# Varying a nanobody against the RGS domain of RGS7

The target is the RGS domain of rat Regulator of G-protein signaling 7, a member of a protein family that helps switch off G-protein signals. Its modelled binding site spans several helices and the loops beside them.

Target sequence: GMDEALKDPVGREQFLKFLESEFSSENLRFWLAVEDLKKRPIREVPSRVQEIWQEFLAPGAPSAINLDSKSYDKTTQNVKEPGRYTFEDAQEHIYKLMKSDSYPRFIRSSAYQELL

Starting nanobody: EVQLVESGGGLVKPGGSLRLSCAASGFTVSDNNMFWFRQAPGKEREFVSAIKPNGNTYYADSVKGRFTISRDNAKNSLYLQMNSLRAEDTAVYYCVTQGLLGSKYGWYWGQGTLVTVSS

Computed backbone of the complex, before any changes:
Amino acid sequence: GMDEALKDPVGREQFLKFLESEFSSENLRFWLAVEDLKKRPIREVPSRVQEIWQEFLAPGAPSAINLDSKSYDKTTQNVKEPGRYTFEDAQEHIYKLMKSDSYPRFIRSSAYQELL
Amino acid sequence: EVQLVESGGGLVKPGGSLRLSCAASGFTVSDNNMFWFRQAPGKEREFVSAIKPNGNTYYADSVKGRFTISRDNAKNSLYLQMNSLRAEDTAVYYCVTQGLLGSKYGWYWGQGTLVTVSS
Repeated sequence: GMDEALKDPVGREQFLKFLESEFSSENLRFWLAVEDLKKRPIREVPSRVQEIWQEFLAPGAPSAINLDSKSYDKTTQNVKEPGRYTFEDAQEHIYKLMKSDSYPRFIRSSAYQELL
Repeated sequence: EVQLVESGGGLVKPGGSLRLSCAASGFTVSDNNMFWFRQAPGKEREFVSAIKPNGNTYYADSVKGRFTISRDNAKNSLYLQMNSLRAEDTAVYYCVTQGLLGSKYGWYWGQGTLVTVSS
């Protein structure tokens, strides 16, 4: 399933290319950035949180993800006291968006069929 | 309740033009990622075009230079101007949004409008 594809570097690359073809790759790039944040040395966390916020969530973000207002407000509050789990709620929402629609389309695509 | 209602499909000769409309309710078009997708008979749904809240527009390579996506915030509507139509553009066209208000978070698809390009 999608969890397994995201753990496999080849599957991840192909899913990213598929999302790029639909101009929704910000969803996966955000998800991956948050996974990376969870693995960073604690002293790097505040700066990395700011980078993720500016790239994906801030007003005018170049790779803005689309969140509901509840998740956006919660994330805005969390950024004020940055930690490894600052984006946990937003990440879960984006995961669900991909799993419910983009991923089913990907597995029916020629790119996925070539992986089989 | 999120609703997306497409209109403007029909039969057109190759080289002709059509303008598709999508009336949206239950959310604000300018605040959300908006898409056109299409599905030809016997094929998978495919991306056609997107407009993001910041106004940036994106197109599949197969339609660049021929199709134009736009929105009208006052009418809360999405449009697709299709020019220089080809037989391969024949498909059901869907208005689509993601990440929305209401009781369900996810992707919302309209019912579709049929475009047939035939001589």

On the target, the site includes a stretch from Ser21 to Asn27, a loop around Asn66, and a mostly helical surface from His93 to Arg108. Numbering is sequential along each chain and follows no antibody scheme. All structures and binding effects here come from computational prediction, not measurement. Each mutant makes one or more replacements in the current lead, the best nanobody so far, and is compared with it.

## Trp107Phe

Trp107 in CDR3 rests against target Asp101. What happens with a smaller aromatic ring?

Computed binding goes up, and this mutant becomes the current lead. Phe107 touches target Leu97 as well as Asp101, while binder Gln98 gains a hydrogen bond to target Asn27. The smaller ring may let this version of CDR3 settle differently.

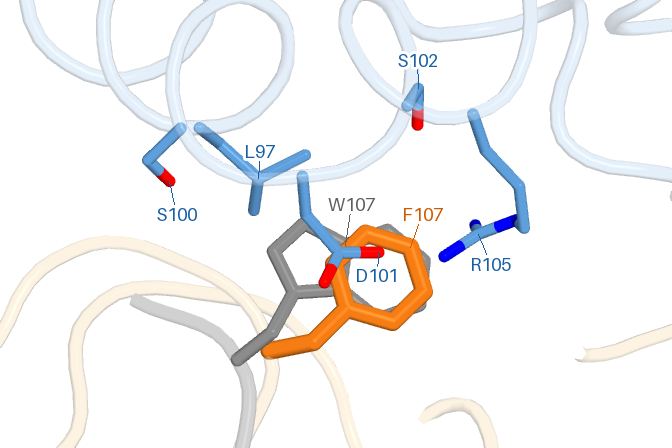
Trp107Phe, with the old side chain in gray, the new one in orange, and target residues including Leu97 and Asp101 in blue. Here and below, any dashes link polar atoms that lie close in one sampled model; the text goes by what most predictions agree on, which may be fewer bonds.

## Asn33Thr + Gln98Leu + Tyr105Gly

Asn33 in CDR1 grazes target Glu26 and Asn66. In CDR3, Gln98 hydrogen-bonds to target Asn27 and Asn66, and Tyr105 meets target His93 and Lys96. Can threonine, leucine and glycine take their places?

The modelled interface deteriorates sharply, leaving no reliable binding pose. Leucine cannot form side-chain hydrogen bonds and glycine has no ring to pack, so several losses could contribute.

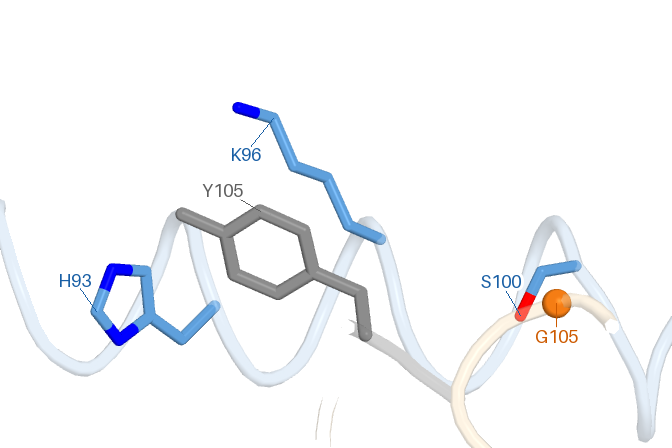
Tyr105Gly, overlaid on the current lead's pose near target His93, Lys96 and Ser100.

## Tyr58Trp

Tyr58 in CDR2 lies against target Phe23. How does a larger ring fare there?

This mutant is predicted to bind far worse, and its placement on the target is uncertain. Tryptophan's fused rings may be a poor fit for the space beside target Phe23.

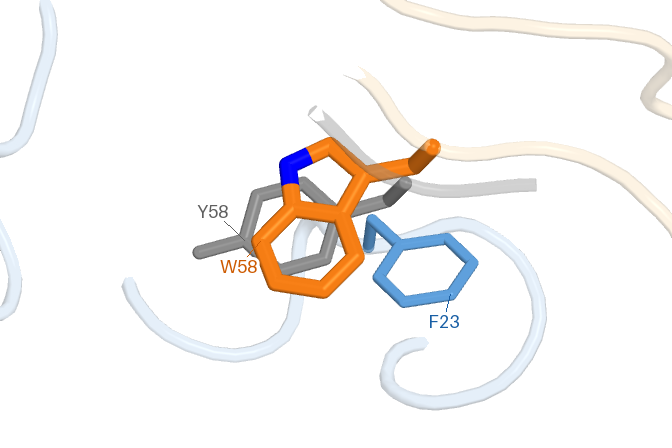
Tyr58Trp beside target Phe23.

## Gln98Gly

Binder Gln98 hydrogen-bonds to target Asn27, touches target Leu97, and reaches target Asn66 through its backbone. What follows from removing its side chain?

The replacement is predicted to be beneficial and joins Phe107 in the current lead. Gly98 keeps only the backbone bond. However, binder Asn33 gains hydrogen bonds to target Asn66 and the backbone of target Ala64, while binder Asn32 trades its bond to Asn66 for packing. Removing bulk may let CDR1 sit more closely against the target loop.

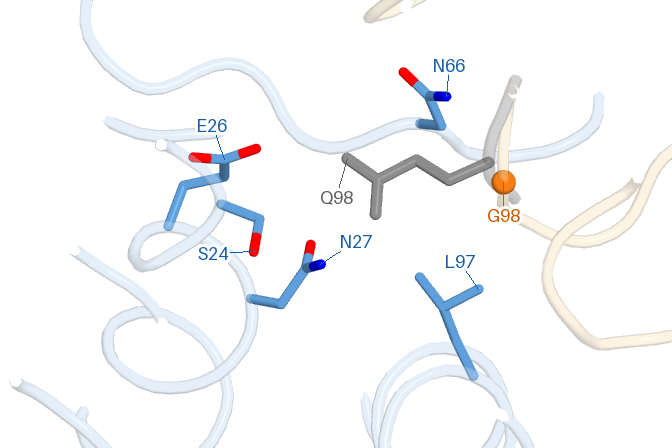
Gln98Gly among target Asn27, Asn66 and Leu97.

## Asn32Asp + Tyr105Lys + Gly106Arg

In the binder, Asn32 touches target Asn66, Tyr105 contacts target His93 and Lys96, and Gly106 skims target Leu97 and Ser100. How do charges at all three positions affect the complex?

Computed binding goes down steeply, and no trustworthy pose emerges. Losing the tyrosine ring and placing positive charges near target Lys96 could both hurt, as could the aspartate.

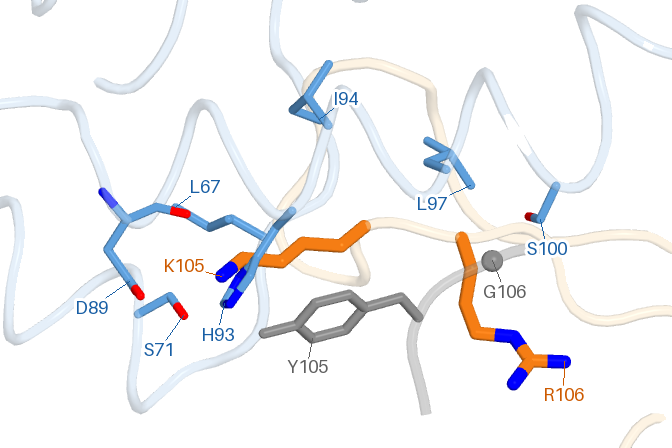
Tyr105Lys + Gly106Arg, overlaid on the current lead's pose near target His93, Leu97 and Ser100.

## Asn33Asp + Gly98Glu + Phe107Arg

Binder Asn33 now hydrogen-bonds to target Glu26, Ala64 and Asn66. In CDR3, Gly98 also bonds to target Asn66, and Phe107 covers target Leu97 and Asp101. What do two acids and an arginine do here?

Together they are predicted to impair binding severely, and the new contacts cannot be read with confidence. The acids may repel target Glu26, although no single replacement can be blamed.

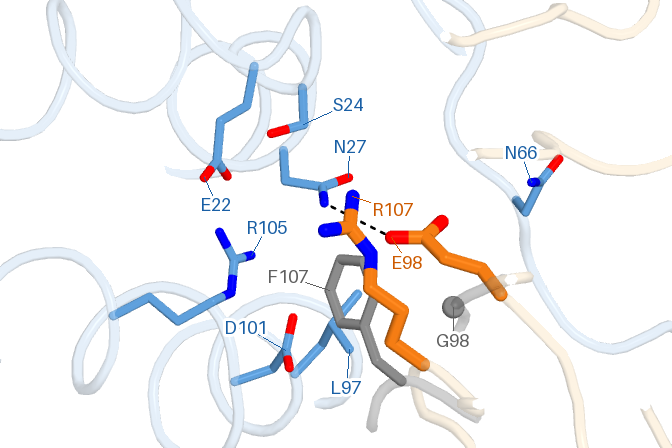
Gly98Glu + Phe107Arg near target Asn27, Asn66, Leu97 and Asp101.

## Asn32Asp

Asn32 in CDR1 leans on target Asn66. Does it matter if this amide alone becomes an acid?

The modelled interface deteriorates greatly, with no dependable pose. Since the two side chains are similar in size, the likely cost is a negative charge held against a neutral partner.

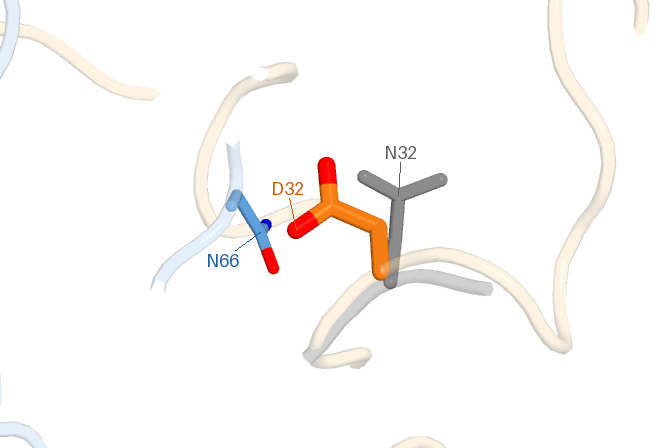
Asn32Asp, overlaid on the current lead's pose beside target Asn66.

## Lys52Asn

Lys52 in CDR2 forms a salt bridge with target Glu26 and a hydrogen bond to the backbone of target Phe23. Can a shorter, neutral side chain serve?

The replacement is predicted to be strongly deleterious, and the nanobody has no well-defined placement. Asparagine probably lacks both the reach and the charge for these contacts.

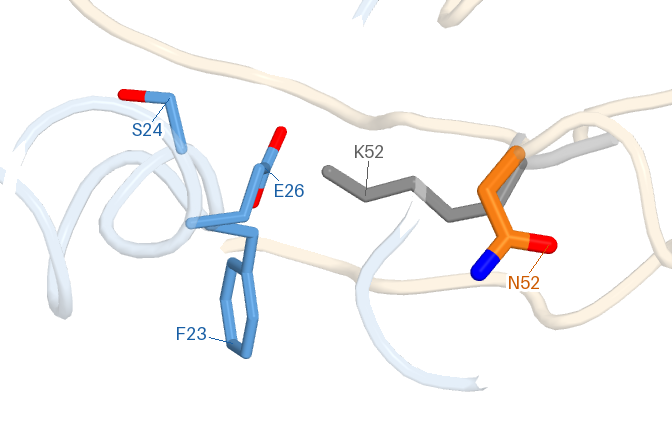
Lys52Asn, overlaid on the current lead's pose near target Phe23, Ser24 and Glu26.

## Asn32Tyr + Gly98Arg + Phe107Trp

Binder Asn32 and Gly98 both meet target Asn66, while binder Phe107 sits on target Leu97 and Asp101. What comes of enlarging all three?

Computed binding goes down by a wide margin. There is no convincing pose to explain why, but arginine may crowd the space that glycine leaves open.

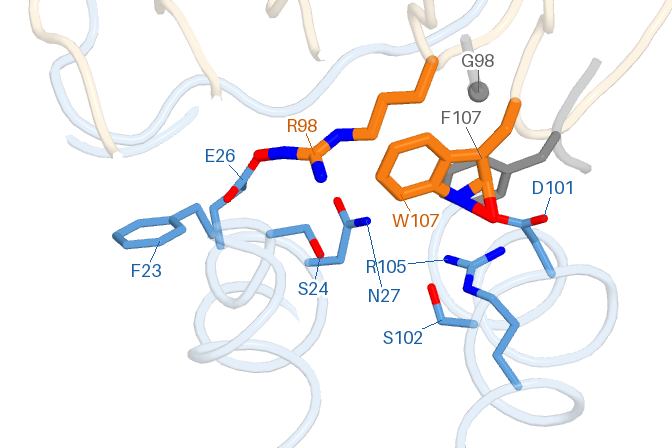
Gly98Arg + Phe107Trp near target Glu26, Asn27 and Asp101.

## Asn32Tyr + Pro53Ile + Phe107Trp

Pro53 in CDR2 only brushes target Ala64. What if it becomes isoleucine, alongside the same replacements of binder Asn32, by target Asn66, and binder Phe107, by target Leu97 and Asp101?

Computed binding goes up by a wide margin, and all three replacements enter the current lead. Tyr32 lies against target Asn66 and Ile53 against target Ala64. Trp107 keeps both packing partners and adds a hydrogen bond to the backbone of target Leu97. At target Asp68, a backbone-to-backbone bond from binder Gly99 appears as contact with binder Leu100 is lost.

Fuller packing and the added bonds plausibly help, but the credit cannot be divided. The contrast with the previous mutant suggests that keeping Gly98, adding Ile53, or both, matters. Tryptophan ranks below phenylalanine in the starting background, so its value may depend on its neighbors.

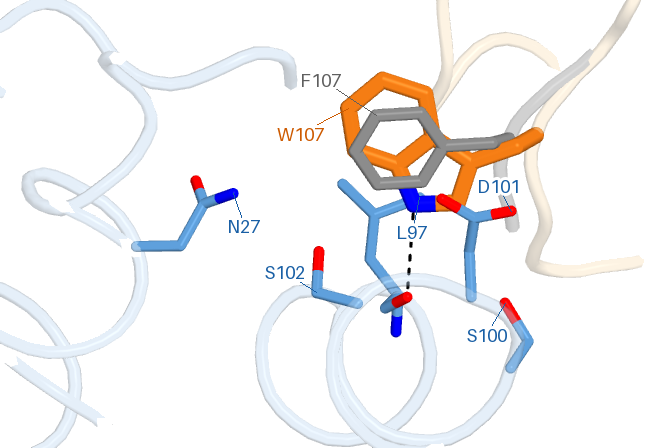
Phe107Trp near target Leu97, Ser100 and Asp101.

## Tyr32His + Asn33Tyr + Tyr105Arg

In CDR1, Tyr32 touches target Asn66, and Asn33 bonds to target Glu26, Ala64 and Asn66. Binder Tyr105 meets target His93 and Lys96. How do histidine, tyrosine and arginine compare?

The mutant is predicted to bind much worse, with its orientation unresolved. A bulky ring at position 33 may disrupt the hydrogen bonds, and arginine may repel target Lys96, but neither effect is isolated.

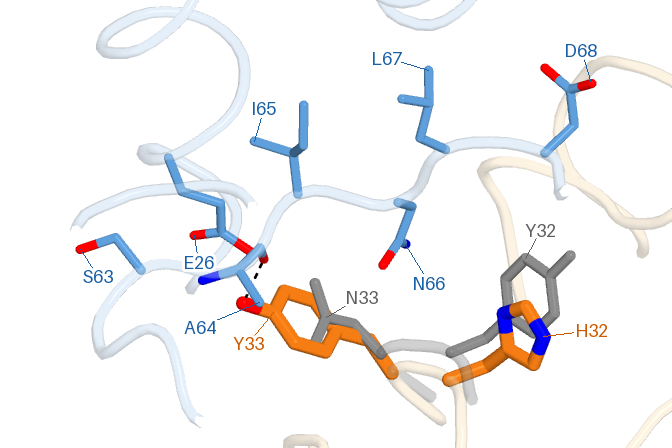
Tyr32His + Asn33Tyr near target Glu26, Ala64 and Asn66.

## Tyr58Ile

Binder Tyr58 meets target Phe23, one aromatic residue against another. Can a branched aliphatic side chain do that job?

The modelled interface deteriorates markedly, although Ile58 still touches target Phe23. Binder Phe37 loses contact with target Arg105, and binder Glu44 loses its salt bridge to target Arg108, while new contacts form at target Gly60 and Asp68. This suggests a shift that loosens the framework's hold.

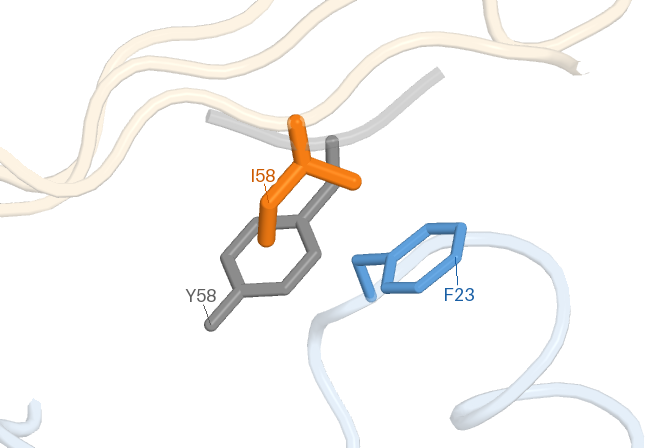
Tyr58Ile beside target Phe23.

## Lys52Leu

Binder Lys52 lies along target Phe23, bonds to its backbone and pairs with target Glu26. What does a purely hydrophobic side chain offer?

Leucine is predicted to impair binding heavily, and no credible pose remains. As with asparagine, the missing positive charge is a likely cause.

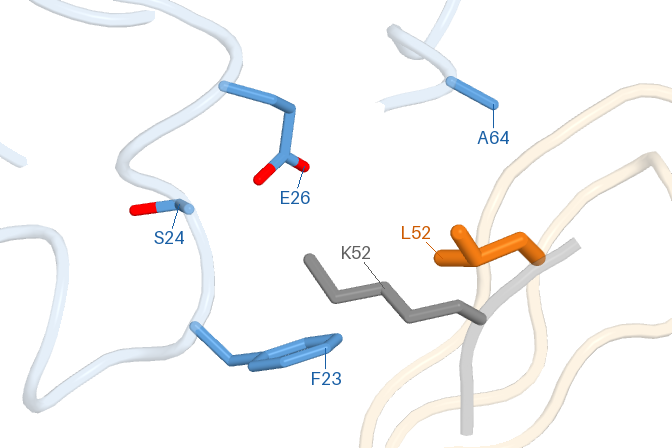
Lys52Leu near target Phe23, Glu26 and Ala64.

## Ile53Tyr + Tyr58His + Trp107Arg

In the binder, Ile53 contacts target Ala64, Tyr58 contacts target Phe23, and Trp107 contacts target Leu97 and Asp101. How does a more polar trio perform?

Computed binding goes down sharply despite new contacts. Tyr53 bonds to the backbones of target Gly60 and Ala61, His58 stays on target Phe23, and Arg107 forms a salt bridge with target Asp101. Yet the arginine also approaches positively charged target Arg105, and binder Asn33, Thr97 and Gly98 each lose a bond to target Asn66. These costs may outweigh the gains.

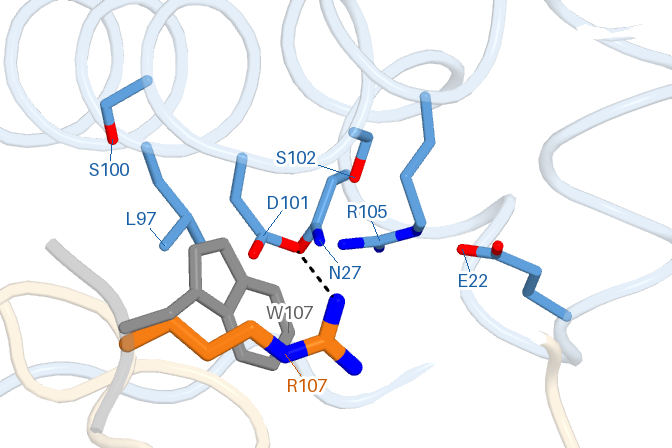
Trp107Arg near target Leu97, Asp101 and Arg105.

## Asn33Asp

Binder Asn33 hydrogen-bonds to target Glu26, Asn66 and the Ala64 backbone. What does aspartate do here on its own?

It is predicted to be highly deleterious, leaving the pose in doubt. Its carboxylate cannot donate hydrogen bonds as the amide does, and it probably repels target Glu26.

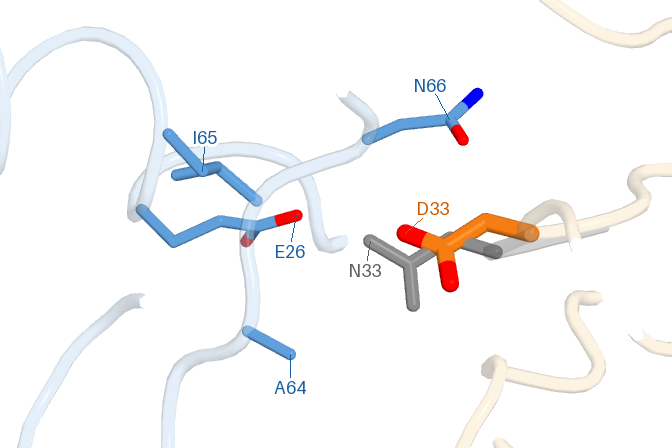
Asn33Asp among target Glu26, Ala64 and Asn66.

## Tyr58Leu

Leucine branches farther from the backbone than isoleucine. Can it stand in for binder Tyr58 against target Phe23?

This mutant is predicted to bind far worse. Leu58 still reaches target Phe23, while at target Asp68 the backbone bond from binder Gly99 gives way to packing by binder Leu100. These modest changes do not fully explain so large a drop.

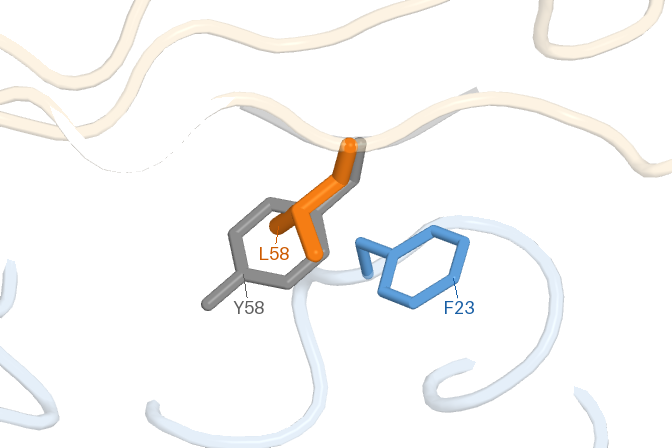
Tyr58Leu beside target Phe23.

## What the target wants from a binder

The best design overall carries Asn32Tyr + Pro53Ile + Gln98Gly, with position 107 back at its starting tryptophan. It is predicted to bind far better than the start, and its interface is modelled with confidence.

Final nanobody: EVQLVESGGGLVKPGGSLRLSCAASGFTVSDYNMFWFRQAPGKEREFVSAIKINGNTYYADSVKGRFTISRDNAKNSLYLQMNSLRAEDTAVYYCVTGGLLGSKYGWYWGQGTLVTVSS

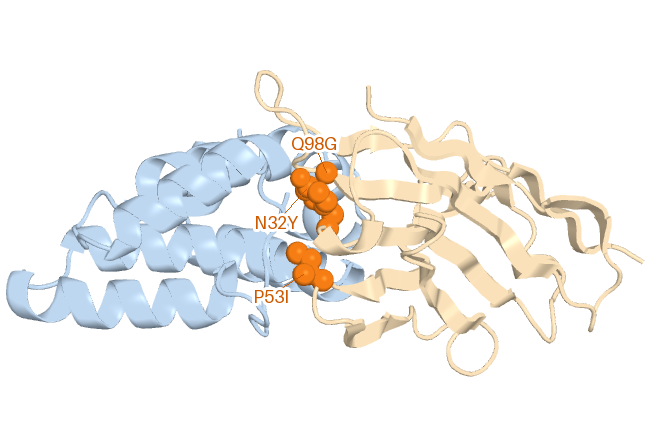
The final complex, with the target in pale blue, the binder in pale orange and the side chains that differ from the start as orange spheres.

Around target Asn66, the predictions favor a neutral network of hydrogen bonds from binder Asn33, Thr97 and the backbone of a small Gly98. Binder Tyr32 and Ile53 add packing along that loop, though they are supported only as part of a combination. Near target Phe23 and Glu26, the models prefer the long, positive side chain of binder Lys52 and a tyrosine at binder position 58.

On the helical surface, they favor aromatic residues, with binder Tyr105 against target His93 and Lys96, and tryptophan or phenylalanine at binder position 107. The framework also contributes through Phe37, Phe47, Trp109 and the Glu44 salt bridge, none of which is varied here.

The predictions argue against aspartate at binder position 32 or 33, loss of the charge at 52, and tryptophan, isoleucine or leucine at 58. Charged side chains at 98, 105, 106 and 107 also look unfavorable, though that evidence comes only from mutants with several replacements.